# A minibinder against an archaeal (Fe-S)-binding protein

Target, an (Fe-S)-binding protein from Archaea: MIKKMSVETENTKREIKEIIDKCVKCGLCRELCPVLKVVREEGYSPRGKVVMFENDVFEKIVYDCTLCKACEKSCPANLKLCSAFIKAREILVKQKREPHEARDIMKNIEKTGNPYGVKEETD

Starting minibinder: SNRRMIMMRILLKMLQNPPSKLSKKERREMVREHIREGGREMFREMRKFAKQGKSLDEFIEYVMNLN

Here is the predicted structure of the unmutated complex.
Amino acid sequence: MIKKMSVETENTKREIKEIIDKCVKCGLCRELCPVLKVVREEGYSPRGKVVMFENDVFEKIVYDCTLCKACEKSCPANLKLCSAFIKAREILVKQKREPHEARDIMKNIEKTGNPYGVKEETD
Amino acid sequence: SNRRMIMMRILLKMLQNPPSKLSKKERREMVREHIREGGREMFREMRKFAKQGKSLDEFIEYVMNLN
Repeated sequence: MIKKMSVETENTKREIKEIIDKCVKCGLCRELCPVLKVVREEGYSPRGKVVMFENDVFEKIVYDCTLCKACEKSCPANLKLCSAFIKAREILVKQKREPHEARDIMKNIEKTGNPYGVKEETD
Repeated sequence: SNRRMIMMRILLKMLQNPPSKLSKKERREMVREHIREGGREMFREMRKFAKQGKSLDEFIEYVMNLN
């Protein structure tokens, strides 16, 4: 008997692999990635994430991506890389592995008007 | 656009230095710095998304599609 959540997760993984199928690991997506310029680790690059997804590895680092699409514009195969990154986040949510910081930022902005939750002590 | 670039820069700093890693003094300094960079509009837009029950990912996708 196959559980419903397991089927949905496998479908999402298949969708990701269809998006990245024609990646040739050329690395052109690395040069314009703003996260890679700050973190400087291959796993944070668009290419590094593609390799992880090909190996069924889905990690919280996908939440560091700003989904800016710079990597898509430089990709010679015209891959929809940010769509793959969003789908990888969906896998983490289904597994209850998403970072609580993303939820906390939205709670902070709602309550205080800023993402850091700093109270305004004047006016 | 300048608007998208400003918001993207602020989002990157926020993701690299989440509030849980900062002291109260450091969080105040980050807010002031972001406001100097033009982040007040971004905070207002984020708050609208938060009040609608939308996620941070939904806001980031919105910023990505700004012209």

All structures and changes in binding described here were predicted by computation, and none was measured.

## The binder's third and fourth helices

The first step, Asp57Asn in helix 4, made the design more likely to bind, by the model. The aspartate had formed a salt bridge with target Arg89. Asparagine still packed against Arg89, but also lay against Glu90 and hydrogen-bonded to it and to Tyr63. A neutral amide, able to donate hydrogen bonds, probably suited this mixed-charge patch better than a carboxylate. This design became the reference for the next steps.

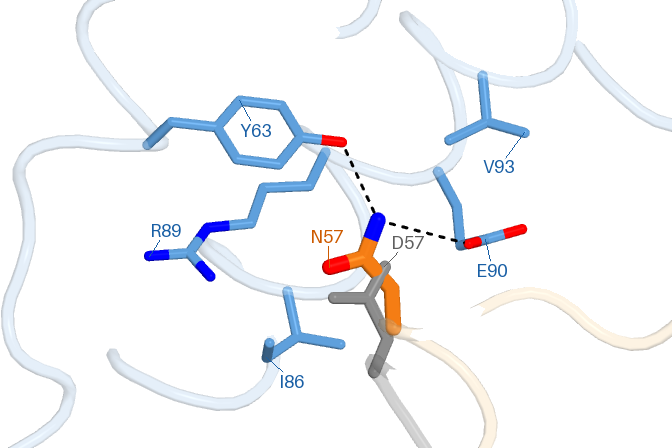
Asp57Asn beside Tyr63, Arg89 and Glu90, with the old side chain in gray, the new one in orange and target residues in blue. These views use one predicted model apiece and draw its polar contacts as dashes; the text follows the consensus of the predictions, so the two can differ.

Lys51Asn, in helix 3, left the predicted likelihood of binding about the same and was not kept. Both side chains only grazed target Glu110, so the lysine's charge apparently contributed little.

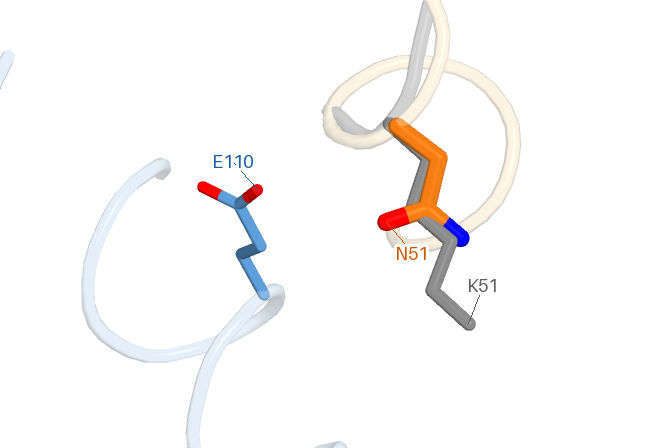
Lys51Asn near target Glu110.

With Pro19Ile/Arg47Gln, the design was again about as likely to bind in the model, and the reference stood. In the loop after helix 1, Ile19 kept the proline's contact with target Tyr116 but not with Ile105. In helix 3, Gln47 packed less widely than arginine yet preserved the hydrogen bonds to the backbone of target Ile109 and Glu110, which suggested that a neutral donor could serve there.

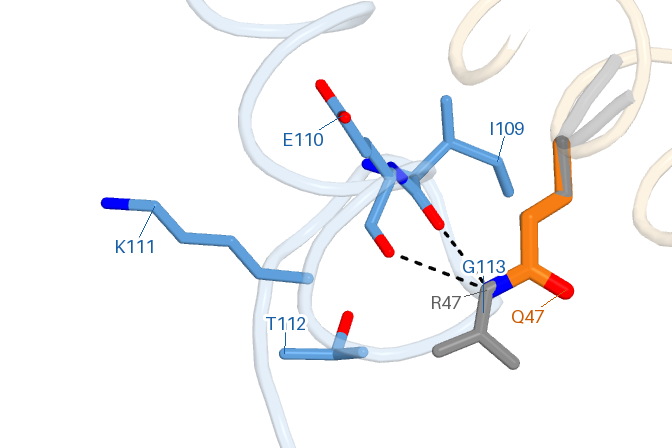
Arg47Gln beside the target stretch from Ile109 to Gly113.

Asn57Tyr made binding less likely, by the model, and was discarded. The ring packed against target Tyr63 and Ala102, but the hydrogen bonds to Tyr63 and Glu90 vanished, and binder Glu61 lost contact with target Ile86. Aromatic bulk seemed a poor exchange for a compact amide.

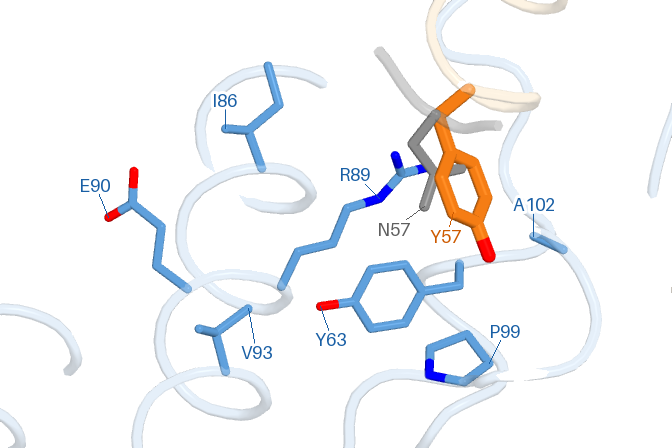
Asn57Tyr among target Tyr63, Arg89, Glu90 and Ala102.

The model rated Met8Leu/Met46Tyr far less likely to bind, and the pair was dropped. In helix 1, Met8 had only brushed target Leu67, and leucine made no lasting contact. In helix 3, Tyr46 kept the methionine's contact with target Ile109 and added Pro115, but binder Phe43 lost its packing on Ile109 and Arg47 its hydrogen bond to that residue. The rigid ring may have displaced its neighbors, although neither substitution was tested alone.

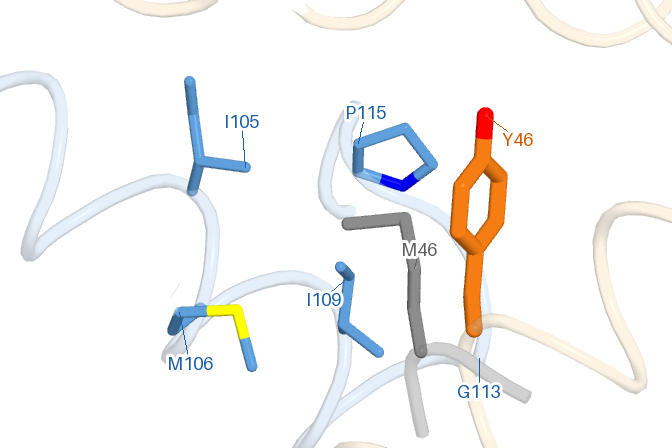
Met46Tyr near target Ile105, Met106, Ile109 and Pro115.

## The target's Tyr116 loop and the preceding helix

Met30Lys, in binder helix 2, made no appreciable difference to predicted binding and was not retained. Lysine packed against target Tyr116 as methionine had, presumably using the hydrocarbon part of its long side chain.

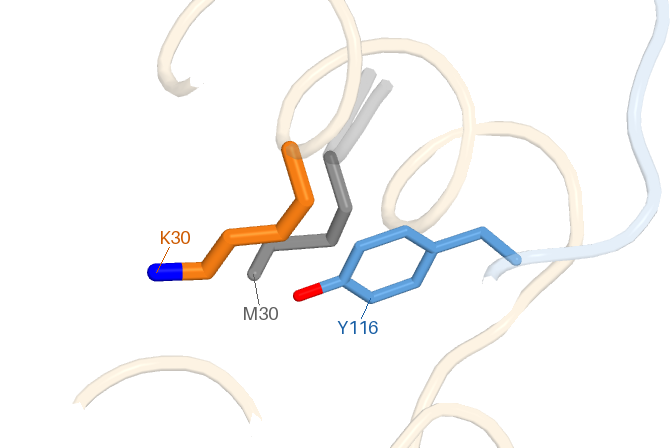
Met30Lys against target Tyr116.

After Phe43Arg/Ser55Ala, the design was far less likely to bind, by the model, so the reference was unchanged. Phe43 had covered target Ile109, Asn114 and Pro115, whereas arginine lay against Gly113 and formed a salt bridge with Glu120. Ala55, in the loop before helix 4, could not maintain the serine's hydrogen bond to target Glu90. Binder His34 also lost its hydrogen bond to target Tyr116. Uncovering a largely nonpolar patch plausibly cost more than the salt bridge returned, though the two substitutions could not be separated.

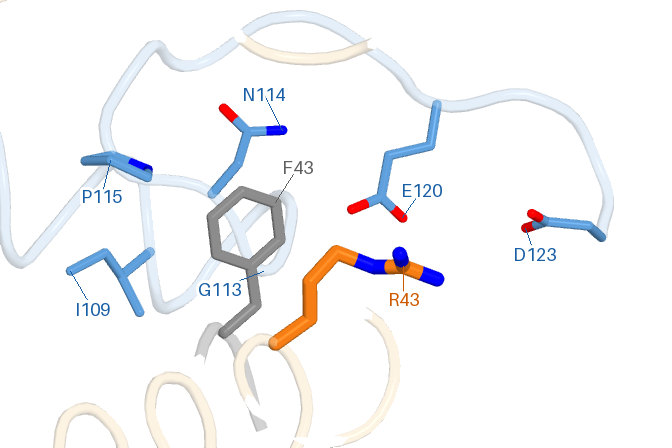
Phe43Arg with target Ile109, Gly113, Asn114, Pro115 and Glu120.

Ala50Gln, in helix 3, was about as likely to bind as the reference in the model, and was set aside. Alanine had touched target Glu110, and glutamine reached Met106 and Ile109 as well. However, binder Phe43 lost contact with Ile109, and Arg47 lost its hydrogen bond to the Glu110 backbone. Gains and losses may have canceled.

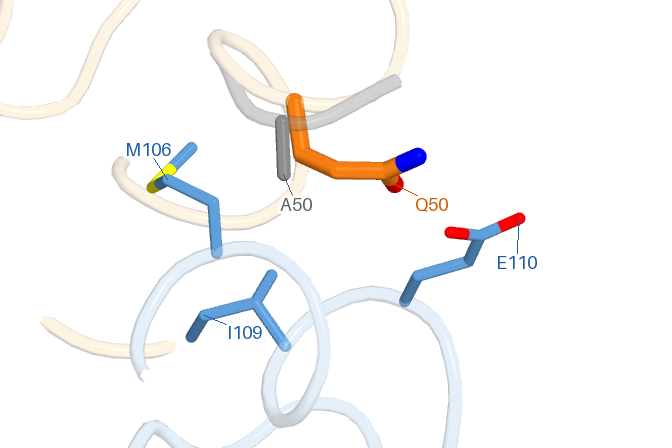
Ala50Gln beside target Met106, Ile109 and Glu110.

The charge reversal Arg28Glu, in helix 2, left the modelled chance of binding essentially unchanged and was not adopted. A salt bridge to target Glu121 disappeared while packing against Val118 persisted, so that ion pair appeared dispensable.

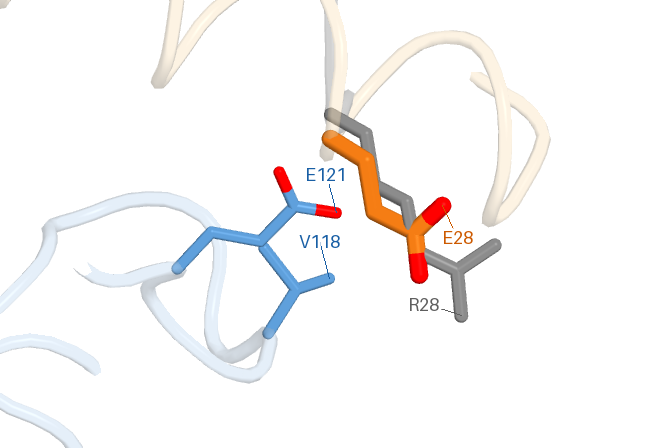
Arg28Glu near target Val118 and Glu121.

## Helix 4, helix 1 and the flank of helix 2

Ile35Arg/Leu56Gln yielded a design more likely to bind, by the model, and it became the reference. Position 35, in helix 2, remained peripheral, with isoleucine skimming target Glu120 and arginine skimming Gly113. In helix 4, Leu56 had packed against target Ala102, Ile105 and Met106, of which glutamine kept only Met106. These contacts did not explain the gain, and neither substitution could be credited alone.

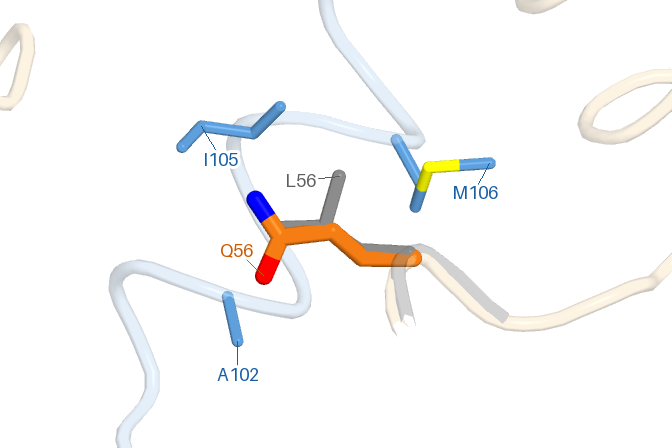
Leu56Gln beside target Ala102, Ile105 and Met106.

Ile60Trp, also in helix 4, made binding more likely in the model and was carried forward into the reference. Isoleucine had touched target Leu67 and Ile86, and tryptophan kept only Leu67. Elsewhere, binder Met8 now packed against target Pro34, Thr66 and Cys68, while some contacts were lost, including the hydrogen bond from binder Ser55 to target Glu90. The large indole may have helped indirectly, by changing how helix 1 sat on the target.

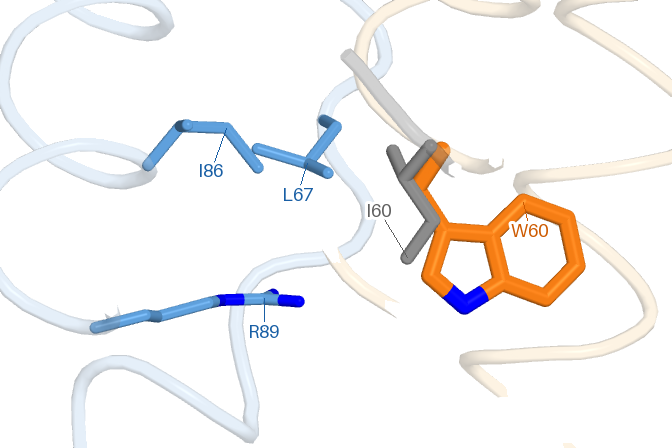
Ile60Trp near target Leu67, Ile86 and Arg89.

Leu12Ile, in helix 1, left the design far less likely to bind, by the model, and was rejected. Both isomers packed against target Pro34 and Thr66, and binder Lys51 merely lost its contact with target Glu110, so the contacts gave little explanation. Isoleucine branches closer to the backbone, which may have suited the helix or its packing poorly.

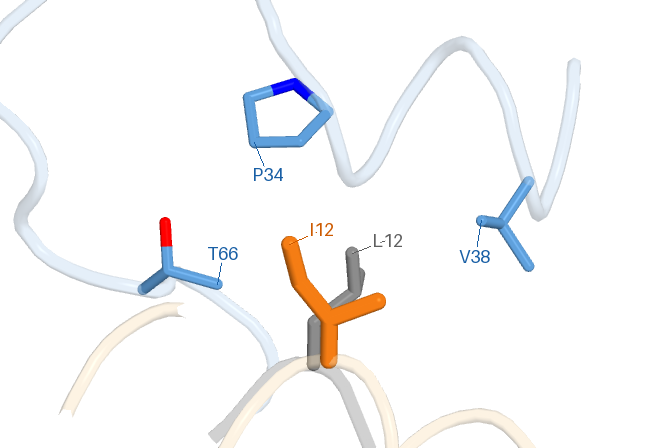
Leu12Ile beside target Pro34, Val38 and Thr66.

By the model, Arg28Leu/Asn57Asp was far less likely to bind, and neither substitution was kept. Leu28 retained the contact with target Val118 and added Glu120. Asp57 regained the salt bridge with target Arg89 but gave up the hydrogen bond to Tyr63, and binder Met64 lost its packing and backbone hydrogen bond with target Lys69. The result agreed with the earlier preference for asparagine, although Leu28 may have contributed.

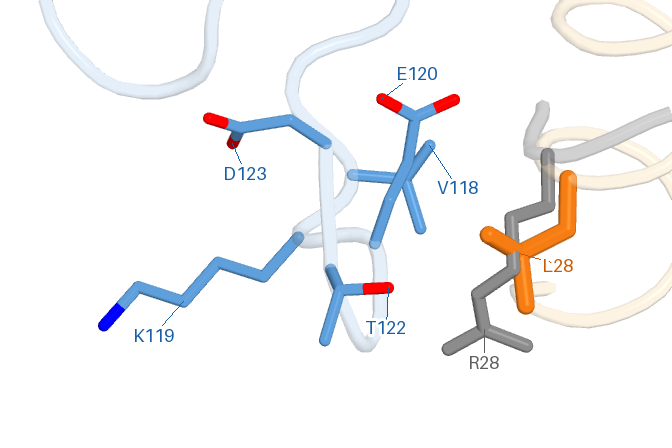
Arg28Leu near target Val118, Lys119 and Glu120.

## The surfaces around target Ile109, Tyr116 and Thr66

Met30Ala/Met46Arg was judged far less likely to bind, by the model, and was abandoned. Met30 had rested on target Tyr116, and Met46 on Ile105, Met106 and Ile109. The variant could not be placed on the target with confidence, so its contacts were unknown. Shortening one side chain and bringing a charge to a hydrophobic surface could each have been harmful.

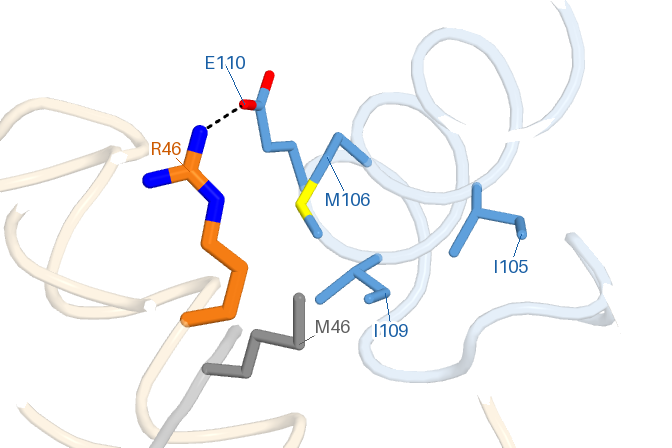
Met46Arg with target Ile105, Met106, Ile109 and Glu110.

Met7Glu/Arg27Gln made modelled binding far less likely and was not taken forward. In helix 1, Met7 had packed against target Leu67, whereas glutamate found no stable partner. In helix 2, Gln27 still lay against target Tyr116 and Val118 but lacked the arginine's hydrogen bond to the Tyr116 backbone. Either loss, or both, could have been responsible.

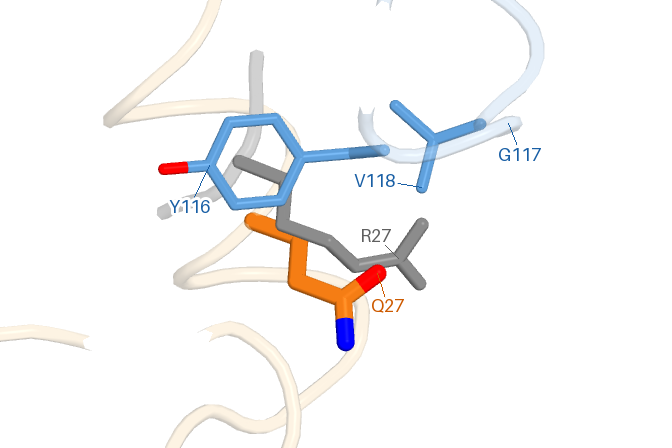
Arg27Gln beside target Tyr116, Gly117 and Val118.

With Leu11Phe, in helix 1, the design was far less likely to bind in the model, and the reference was retained. Leucine had packed against target Thr66, which the larger ring scarcely reached, and binder Leu15 lost contact with target Val35. The ring probably fitted poorly and disturbed the seating of the helix.

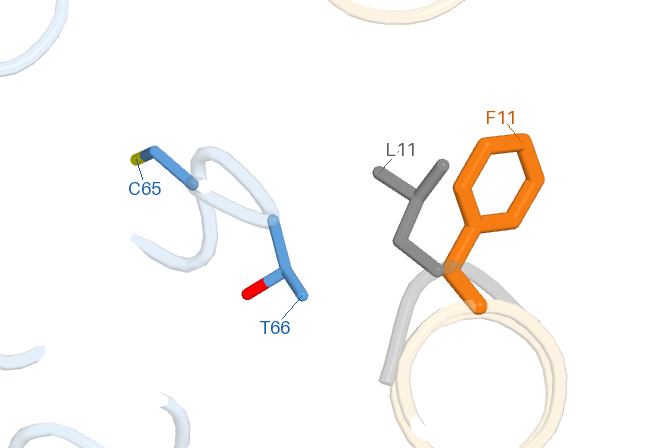
Leu11Phe near target Cys65 and Thr66.

## The interface as a whole

The best design carried Ile35Arg/Leu56Gln/Asn57/Ile60Trp, with the asparagine coming from the first step. By the model, it was far more likely to bind than the starting design, and its interface was predicted with confidence.

Final minibinder: SNRRMIMMRILLKMLQNPPSKLSKKERREMVREHRREGGREMFREMRKFAKQGKSQNEFWEYVMNLN

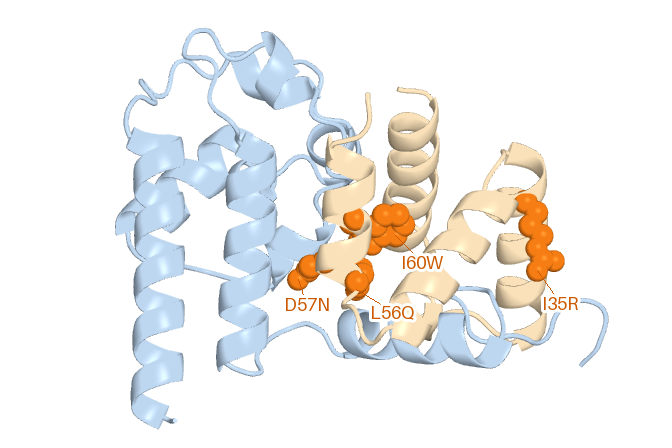
The final complex, with the target in pale blue, the binder in pale orange and the side chains that differ from the start as orange spheres.

The predictions favored nonpolar side chains of the right shape over the target's hydrophobic patches. Binder Met7, Met8, Leu11 and Leu12 covered the surface formed by target Pro34 and Thr66 to Cys68, and tryptophan was preferred to isoleucine at position 60, against target Leu67. Binder Phe43 and Met46 covered the patch from target Ile105 to Pro115, although their importance was inferred only from paired substitutions.

Among polar contacts, the predictions favored asparagine at binder position 57, hydrogen-bonded to target Tyr63, over aspartate or tyrosine. They were also consistent with keeping donors for the target's backbone: Arg27 for Tyr116, and arginine or glutamine at position 47 for Ile109 and Glu110. Binder His34 hydrogen-bonded to Tyr116, and a long side chain at position 30 packed against it. In the final model, binder Arg35 formed a salt bridge with target Glu120 and Gln56 hydrogen-bonded to the backbone of target Ala102, but their separate value was untested.

Binder positions 28, 50 and 51 each tolerated a polar replacement. The predictions argued against phenylalanine at 11 and isoleucine at 12 and, less certainly, against charges at 7, 43 and 46 or a ring at 46. A salt bridge alone was no sign of better predicted binding, particularly when it came at the expense of nonpolar packing or a hydrogen bond.